The target is cofilin, an actin-binding protein, from Filobasidiaceae: MSSGVKPDETCLKAYDELKLGKKHKFVVYGMGEGMKTITTLKQVKLDEAGATDFETFVAELPEKECRWGVYDMEFDQGEGKRNKLVFVMWTPDDAPIRQKMVYASSKDALRKQLVGIAAEIQATSYDEITHQAVLEKCTRR

The starting design is an 81-residue minibinder: EFSESFRRFLNDFYDDFKEYMEENGISEEELRSMDDEEELIRYVKEYLRELFEEDGEEDDEEFKEDFARQFVEFFFRYLRQ

Structure prediction before any mutation:
């Protein structure tokens, strides 16, 4: 299914600011009005304490609506601290079926613009988007 | 064709569709034996109609047709082996 849905100009800009600017911890994307474009819904900056915990990212994933997101996952893998950009497609069971279909079919249009993603997660419940679940994706391909 | 992520969505959709078909008297064995593409498309579209109704969404015939044809292509290529 080619939905014809395309990311607007804010999507790559937000991603570049996350990846290259290192001023943000995560970005959330979603559909614009009428599900005709993909747009940036939120960019969350590192605060003055330098911490935005993973639960803040999960809070942006509603129980009844789909989202995409990119989270800058920091973890320790025996060689010191590592960072990997994780792409998340959130299609919760309770979201409308048409929304889920459109998000799944439109993912590649967004994903192809986001060079440097190290891990991808497709989650339908909060059990699949825990800190541990994301960590496992970052250490397995 | 089908990205890995879209294939996962379609597999999950198949699991639900299979249960719908069983509730309507068509076993998974019978479903996997179907070789009439247009007949399967009609079953998928009927299932989608019920899902849209449950969600309170407008019935979008063009969207249903497009998705149903993609799912049926996936079904013949990957699920029937």
């Amino acid at each position: 299914m080619s939905s014809g849905v395309k990311p607007d100009e804010t999507c790559l800009k937000a991603y570049d600011e996350l990846k290259l600017g290192k001023k943000h911890k995560f970005v959330v994307y979603g559909m614009g009005e009428g599900m005709k474009t993909i747009t940036t819904l939120k960019q969350v900056k590192l605060d003055e304490a330098g911490a935005t915990d993973f639960e803040t990212f999960v809070a942006e994933l509603p129980e009844k609506e789909c989202r995409w997101g990119v989270y800058d996952m920091e973890f320790d893998q025996g060689e010191g601290k590592r960072n990997k950009l994780v792409f998340v497609m959130w299609t919760p069971d309770d979201a409308p079926i048409r929304q889920k279909m459109v998000y799944a079919s439109s993912k590649d249009a967004l994903r192809k613009q986001l060079v440097g993603i190290a891990a991808e997660i497709q989650a339908t419940s909060y059990d699949e988007i825990t800190h541990q679940a994301v960590l496992e994706k970052c250490t397995r391909r | 064709e089908f990205s890995e992520s879209f294939r996962r969505f379609l597999n999950d959709f198949y699991d639900d569709f299979k249960e719908y078909m069983e509730e309507n008297g068509i076993s998974e064995e019978e479903l996997r034996s179907m070789d009439d593409e247009e007949e399967l498309i009609r079953y998928v579209k009927e299932y989608l109609r019920e899902l849209f109704e449950e969600d309170g969404e407008e019935d979008d015939e063009e969207f249903k047709e497009d998705f149903a044809r993609q799912f049926v292509e996936f079904f013949f290529r990957y699920l029937r082996q």

The site centers on the cofilin helix carrying I97, R98, K100, M101, A104, S105 and K107. Around it lie P96 and T124 in loops, M89 and Q122 in strands, and the N-terminal M1. The binder faces it with helices 1, 3 and 4. Below, M1, S2 and residues numbered 89 or higher are the target's, and all others are the binder's. Every structure and every effect on binding comes from computation, not experiment.

## Round 1: F6R and D66E

F6, in helix 1, rests on cofilin's A104 and S105, while D66, in helix 4, grazes M1 and S2. Changing them to arginine and glutamate seems to do little to predicted binding, and neither mutation is kept. R6 only brushes M1 and S105, whereas E66 lies against M1 and hydrogen-bonds to the S2 backbone. A loss and a gain may cancel.

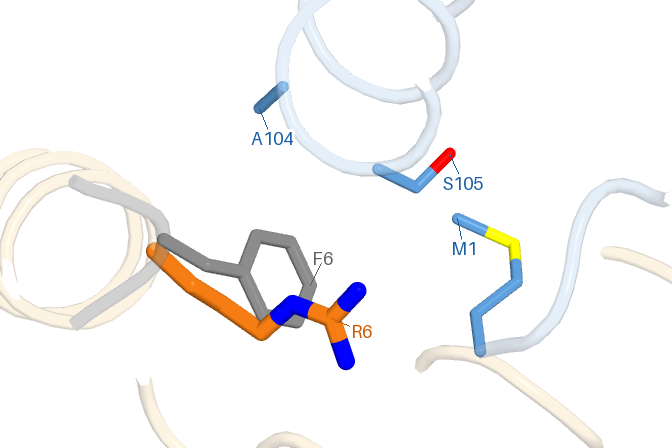
F6R near M1, A104 and S105, with the old side chain gray, the new one orange and target residues blue. The close-ups each come from a single predicted structure, whose polar contacts are dashed; some don't hold up in repeat predictions, and the text doesn't count them.

## Round 2: F6M

The same phenylalanine, over A104 and S105, becomes methionine. Provided F6M is present, the binder's hold is predicted to tighten greatly, and this becomes the best design so far. M6 keeps both contacts and adds M101, while S5 gains a hydrogen bond to the A104 backbone and F67 leaves M1. A flexible, unbranched chain probably follows the target helix better than a rigid ring.

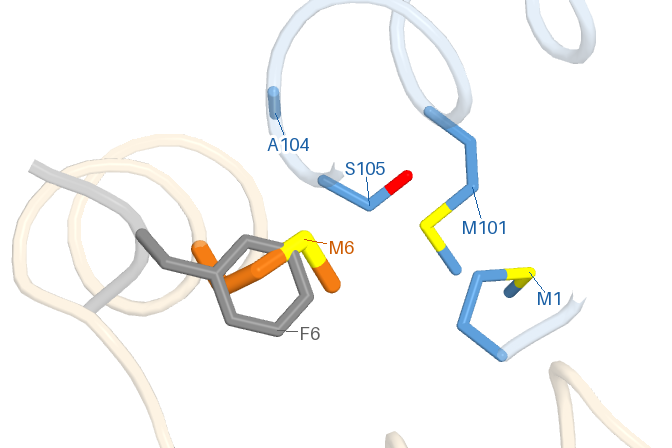
F6M beside the target's M1, M101, A104 and S105.

## Round 3: R8K and L48F

R8 lies against Q122, hydrogen-bonds to its backbone and forms a salt bridge with E128. L48, in helix 3, scarcely reaches I97. As a result of R8K and L48F, predicted affinity is lost, and both are dropped. K8 retains only the packing on Q122, and F48 now presses on I97. Either the missing polar bonds or the added bulk could be responsible.

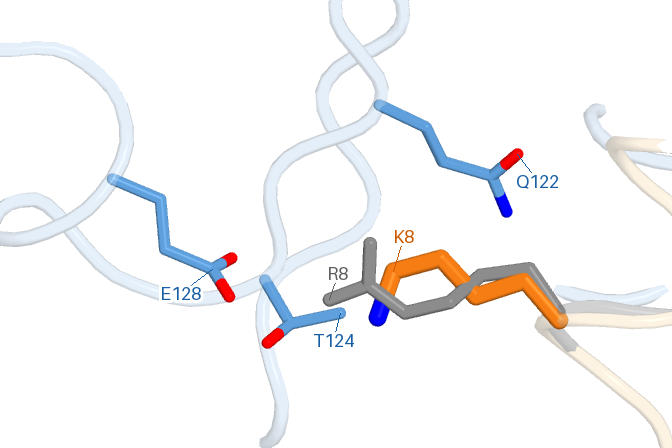
R8K with the target's Q122, T124 and E128.

## Round 4: R8K and L51V

R8K is now paired with L51V, which shortens a leucine touching I97. The pair leaves the modelled binder about as potent as the best design so far, which stands. K8 keeps the backbone hydrogen bond this time and V51 still meets I97, though Q70 loses its packing on M1. The E128 salt bridge looks dispensable, casting suspicion on L48F in round 3.

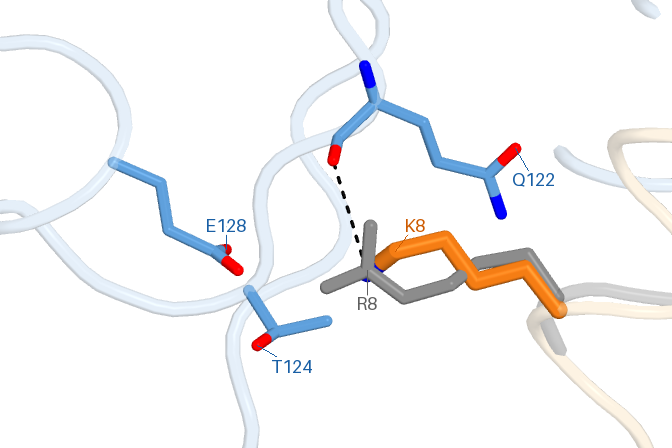
R8K near the target's Q122, T124 and E128.

## Round 5: M6L and F9M

M6 spans M101, A104 and S105, and F9, a helical turn along, covers I97, K100, M101 and A104. The M6L and F9M changes seem to hurt predicted binding and are discarded. L6 reaches only M101, and M9 only M101 and A104. Both remain hydrophobic, so shape probably matters, but their effects cannot be separated.

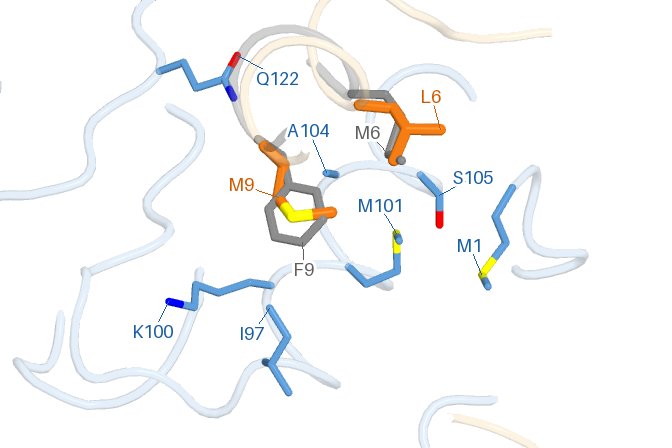
M6L and F9M amid the target's I97, K100, M101, A104 and S105.

## Round 6: S5A and F63W

S5 touches K107 and hydrogen-bonds to the A104 backbone, while F63, in helix 4, contacts M1, R98 and M101. With S5A and F63W present, the modelled hold tightens, and both are carried forward. A5 nestles among M89, A104 and K107, preserving a main-chain hydrogen bond to Q122. W63 covers R98 and M101 but not M1. A snug methyl group, a broader ring or both may explain the gain.

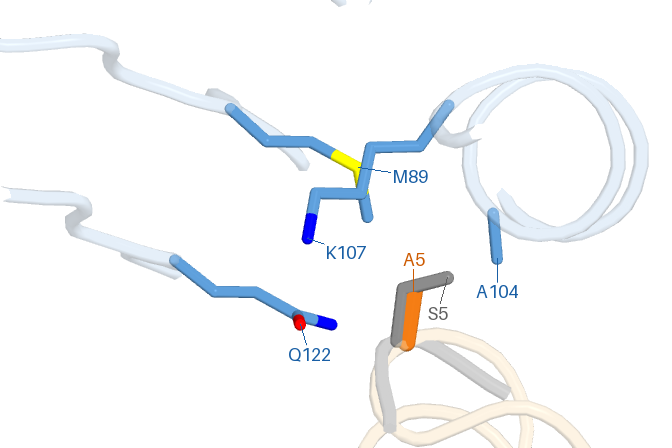
S5A among the target's M89, A104, K107 and Q122.

## Round 7: A5G and M6P

A5 sits against M89, A104 and K107, and M6 against A104 and S105. As a result of A5G and M6P, predicted affinity falls sharply, and both are rejected. No reliable bound arrangement emerges. Glycine makes a backbone more flexible and proline lacks the amide hydrogen that helices use, so helix 1 may be disrupted.

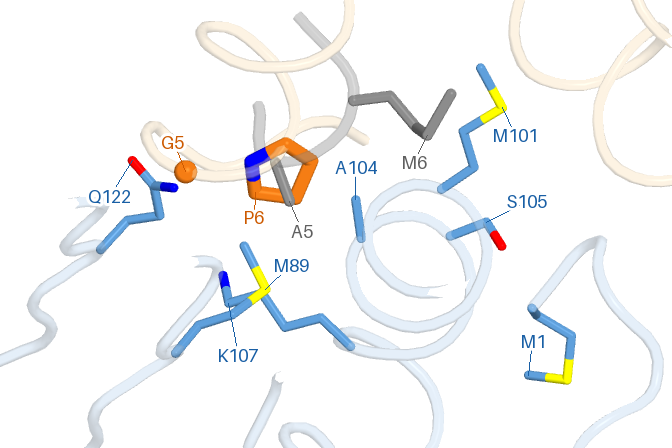
A5G and M6P near the target's M89, A104, S105 and K107.

## Round 8: L48Y

L48, in marginal contact with I97, becomes tyrosine. This renders the modelled binder far less potent than the best design so far, so leucine stays. Y48 meets I97, but A5 loses K107, F9 loses A104 and D55 loses P96. A ring here may wedge the partners apart, which would also fit round 3.

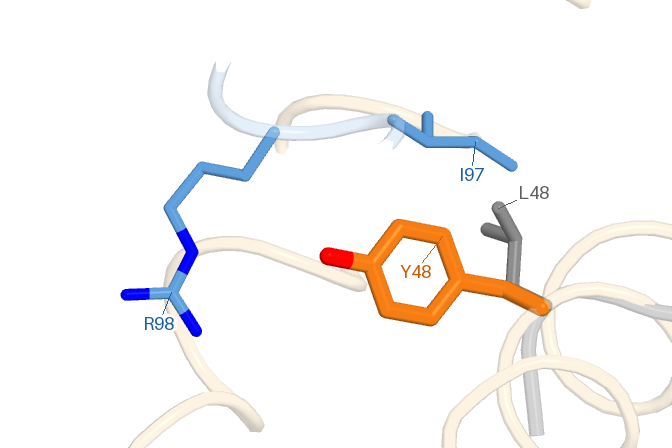
L48Y beside the target's I97 and R98.

## Round 9: D55F and E57R

D55 leans on P96, and E57, in the following loop, skims P96 and R98. The D55F and E57R changes seem to hurt predicted binding badly, and neither is kept. The binder's placement becomes uncertain, so contacts offer no explanation. Removing two acids and adding a positive charge near cofilin's R98 is one plausible cause.

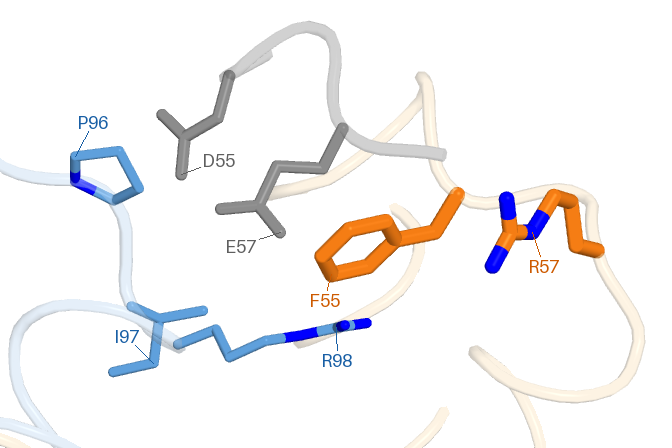
D55F and E57R by the target's P96, I97 and R98, with the variant laid onto the earlier design's pose.

## Round 10: F52Y

F52, in helix 3, lies against I97 and R98, and F52Y adds a hydroxyl to it. With tyrosine present, the hold is expected to loosen greatly, so F52 remains. Y52 hydrogen-bonds to the backbone of both residues instead of packing, while F9 loses A104, D55 loses P96 and D60 loses R98. The new bonds apparently cannot repay the disturbed fit.

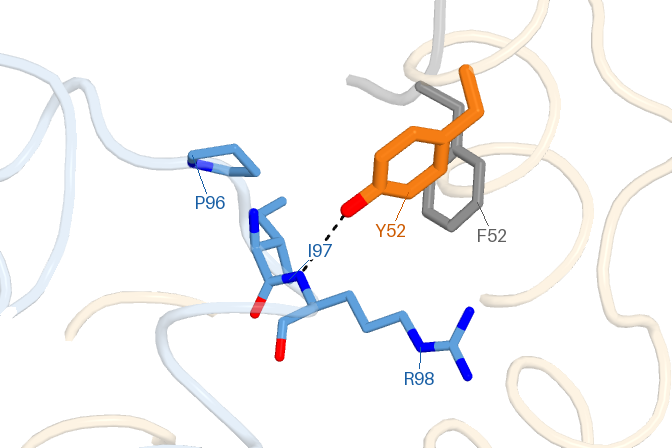
F52Y with the target's P96, I97 and R98.

## Round 11: R8N and F67A

R8 engages Q122 and E128, and F67 touches M101. As a result of R8N and F67A, predicted affinity is gained, and both join the best design so far. N8 packs against Q122 and hydrogen-bonds to it, with no salt bridge. A67 still meets M101, and Q70 now reaches it too, though D60 loses its packing on R98. Removing the ring may let helix 4 settle closer, but either mutation could be the cause.

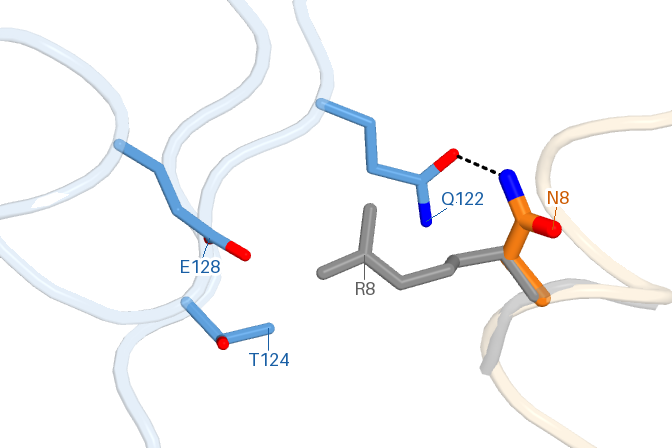
R8N near the target's Q122, T124 and E128.

## Round 12: L51Q and Q70V

L51 contacts I97, and Q70, in helix 4, contacts M1 and M101. L51Q and Q70V leave the binder about equally potent in the prediction, and neither is adopted. Both new side chains keep the same partners, suggesting that these positions accept polar and nonpolar groups of modest size.

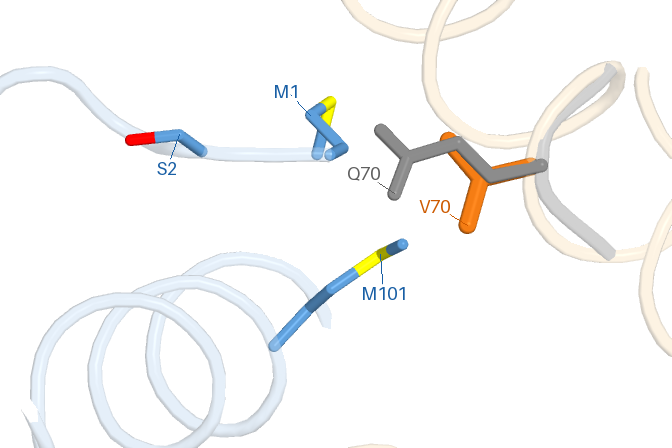
Q70V beside the target's M1, S2 and M101.

## Round 13: F9I and F52W

F9 now covers I97, K100 and M101, while F52 covers I97 and R98. The F9I and F52W changes seem to hurt predicted binding severely and are dropped. I9 keeps only K100, W52 hardly meets its partners, A5 and N8 lose packing, and D12 nears the like-charged D93 of cofilin. One side chain may be too small and the other too large.

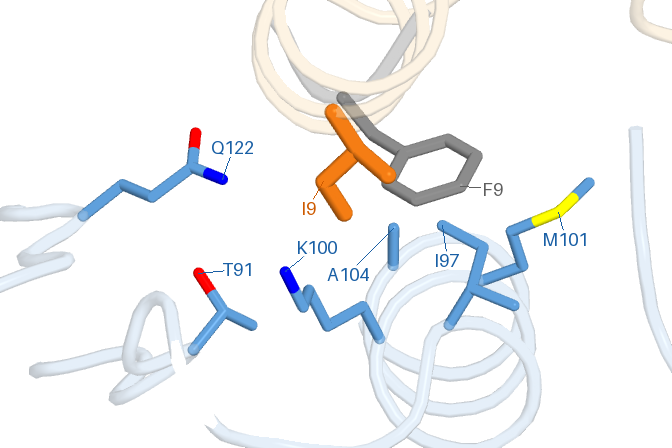
F9I amid the target's I97, K100, M101 and A104.

## Round 14: F9L

F9 alone, over I97, K100 and M101, becomes leucine. Provided F9L is present, the modelled hold loosens greatly, and F9 stays. L9 misses I97, M6 and Q70 both lose M101, and D55 loses its hydrogen bond to the I97 backbone. The ring appears to seat the surrounding interface as well as supply its own contacts.

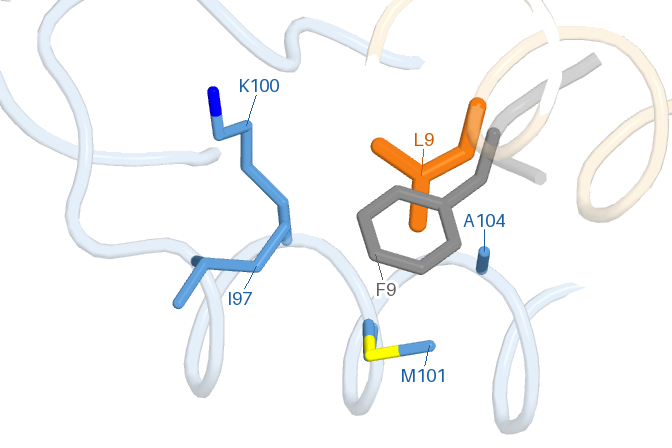
F9L among the target's I97, K100, M101 and A104.

## Round 15: N8R and Q70V

N8 hydrogen-bonds to Q122, and Q70 rests on M1 and M101. With N8R and Q70V, predicted affinity is neither appreciably gained nor lost, and the best design so far stands. R8 bonds to the Q122 backbone, T124 and E128, while V70 keeps both partners. Exposed polar bonds may gain little over bonds to water. The result also hints that F67A drove round 11.

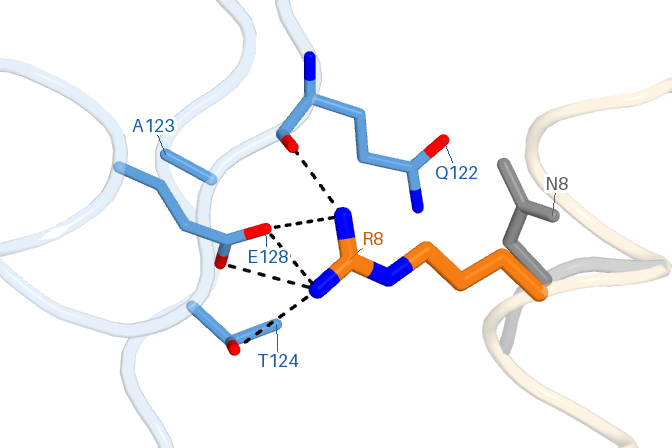
N8R with the target's Q122, A123, T124 and E128.

## Round 16: F9V

Valine replaces the F9 ring on I97, K100 and M101. F9V renders the modelled binder less potent and is not kept. V9 touches only K100, F52 and D55 lose contacts with I97, and D12 approaches cofilin's D93. Lost coverage is again the likely cause, though the contacts do not explain why valine costs less than leucine.

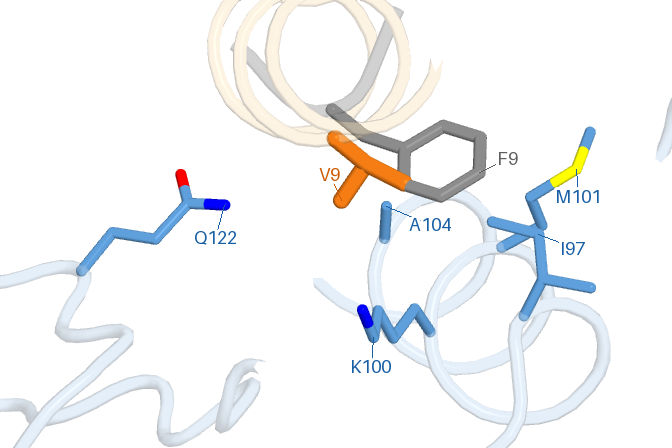
F9V near the target's I97, K100, M101 and A104.

## Round 17: E4Q and Q70F

E4, in helix 1, just brushes Q122, and Q70 meets M1 and M101. The E4Q and Q70F changes seem to hurt predicted binding greatly, and both are set aside. The binder docks differently, with Q4 making no stable contact and F70 lying on A104 and S105. The ring may favor the patch that M6 occupied, although E4Q could contribute.

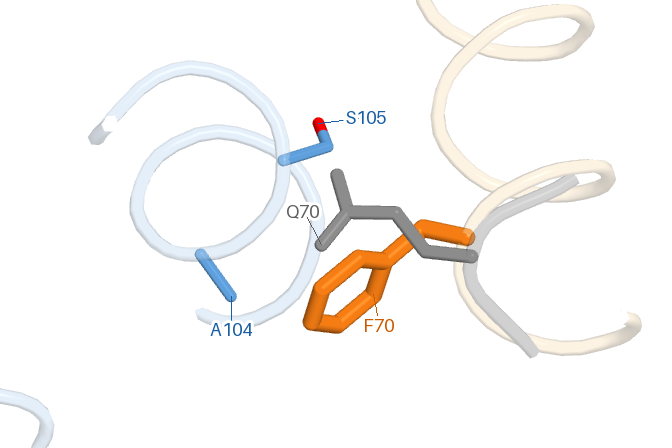
Q70F by the target's A104 and S105, with the old binder laid onto the new pose.

## Round 18: F9D and Q70M

F9 lies across I97, K100 and M101, and Q70 across M1 and M101. With F9D and Q70M present, the predicted hold loosens greatly, and neither is retained. In a changed orientation, D9 forms a salt bridge with K100 and M70 contacts M101, A104 and S105. An ion pair seems a poor substitute for the ring's packing, though Q70M may share the blame.

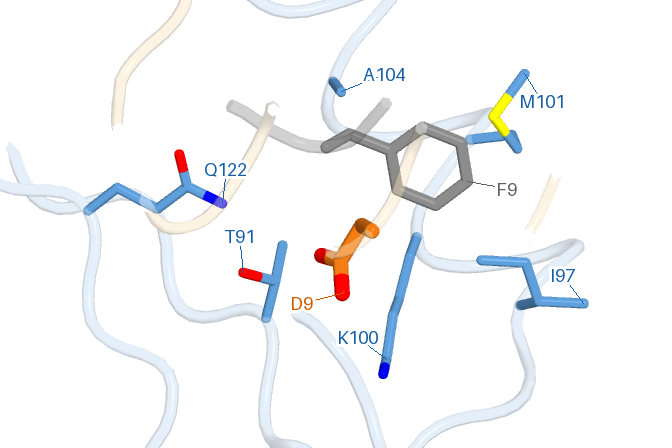
F9D amid the target's I97, K100, M101 and A104.

## What this target wants

The best design overall comes from round 11 and carries S5A, F6M, R8N, F63W and F67A: EFSEAMRNFLNDFYDDFKEYMEENGISEEELRSMDDEEELIRYVKEYLRELFEEDGEEDDEEWKEDAARQFVEFFFRYLRQ

Its interface is modelled with confidence, and it is predicted to bind far better than the start.

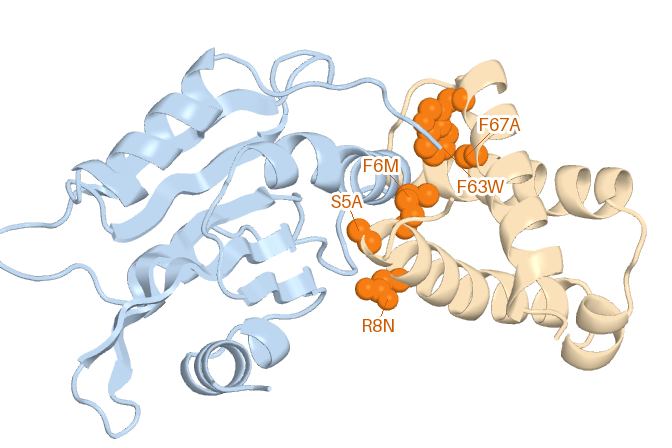
The final complex, with the target pale blue, the binder pale orange and side chains that differ from the start as orange spheres.

The predictions favor closely fitted nonpolar coverage of cofilin's helix. Binder position 9 needs phenylalanine across I97, K100 and M101, position 6 does best with methionine along M101, A104 and S105, and position 52 prefers phenylalanine against I97 and R98. Alanine at 5 with tryptophan at 63, and asparagine at 8 with alanine at 67, are favored as pairs. D55 and D60 complete the edge, bonding to the I97 backbone and R98 respectively.

Positions 8 and 51 appear tolerant, and 70 accepts glutamine or valine. The predictions discourage smaller side chains at 9, larger rings at 52, aromatics at 48, glycine with proline in helix 1, and replacing the acids at 55 and 57 together. Phenylalanine and methionine at 70 are suspect too, since each accompanies a shifted, weaker predicted complex. Here, extra hydrogen bonds and salt bridges do not appear to make up for lost packing.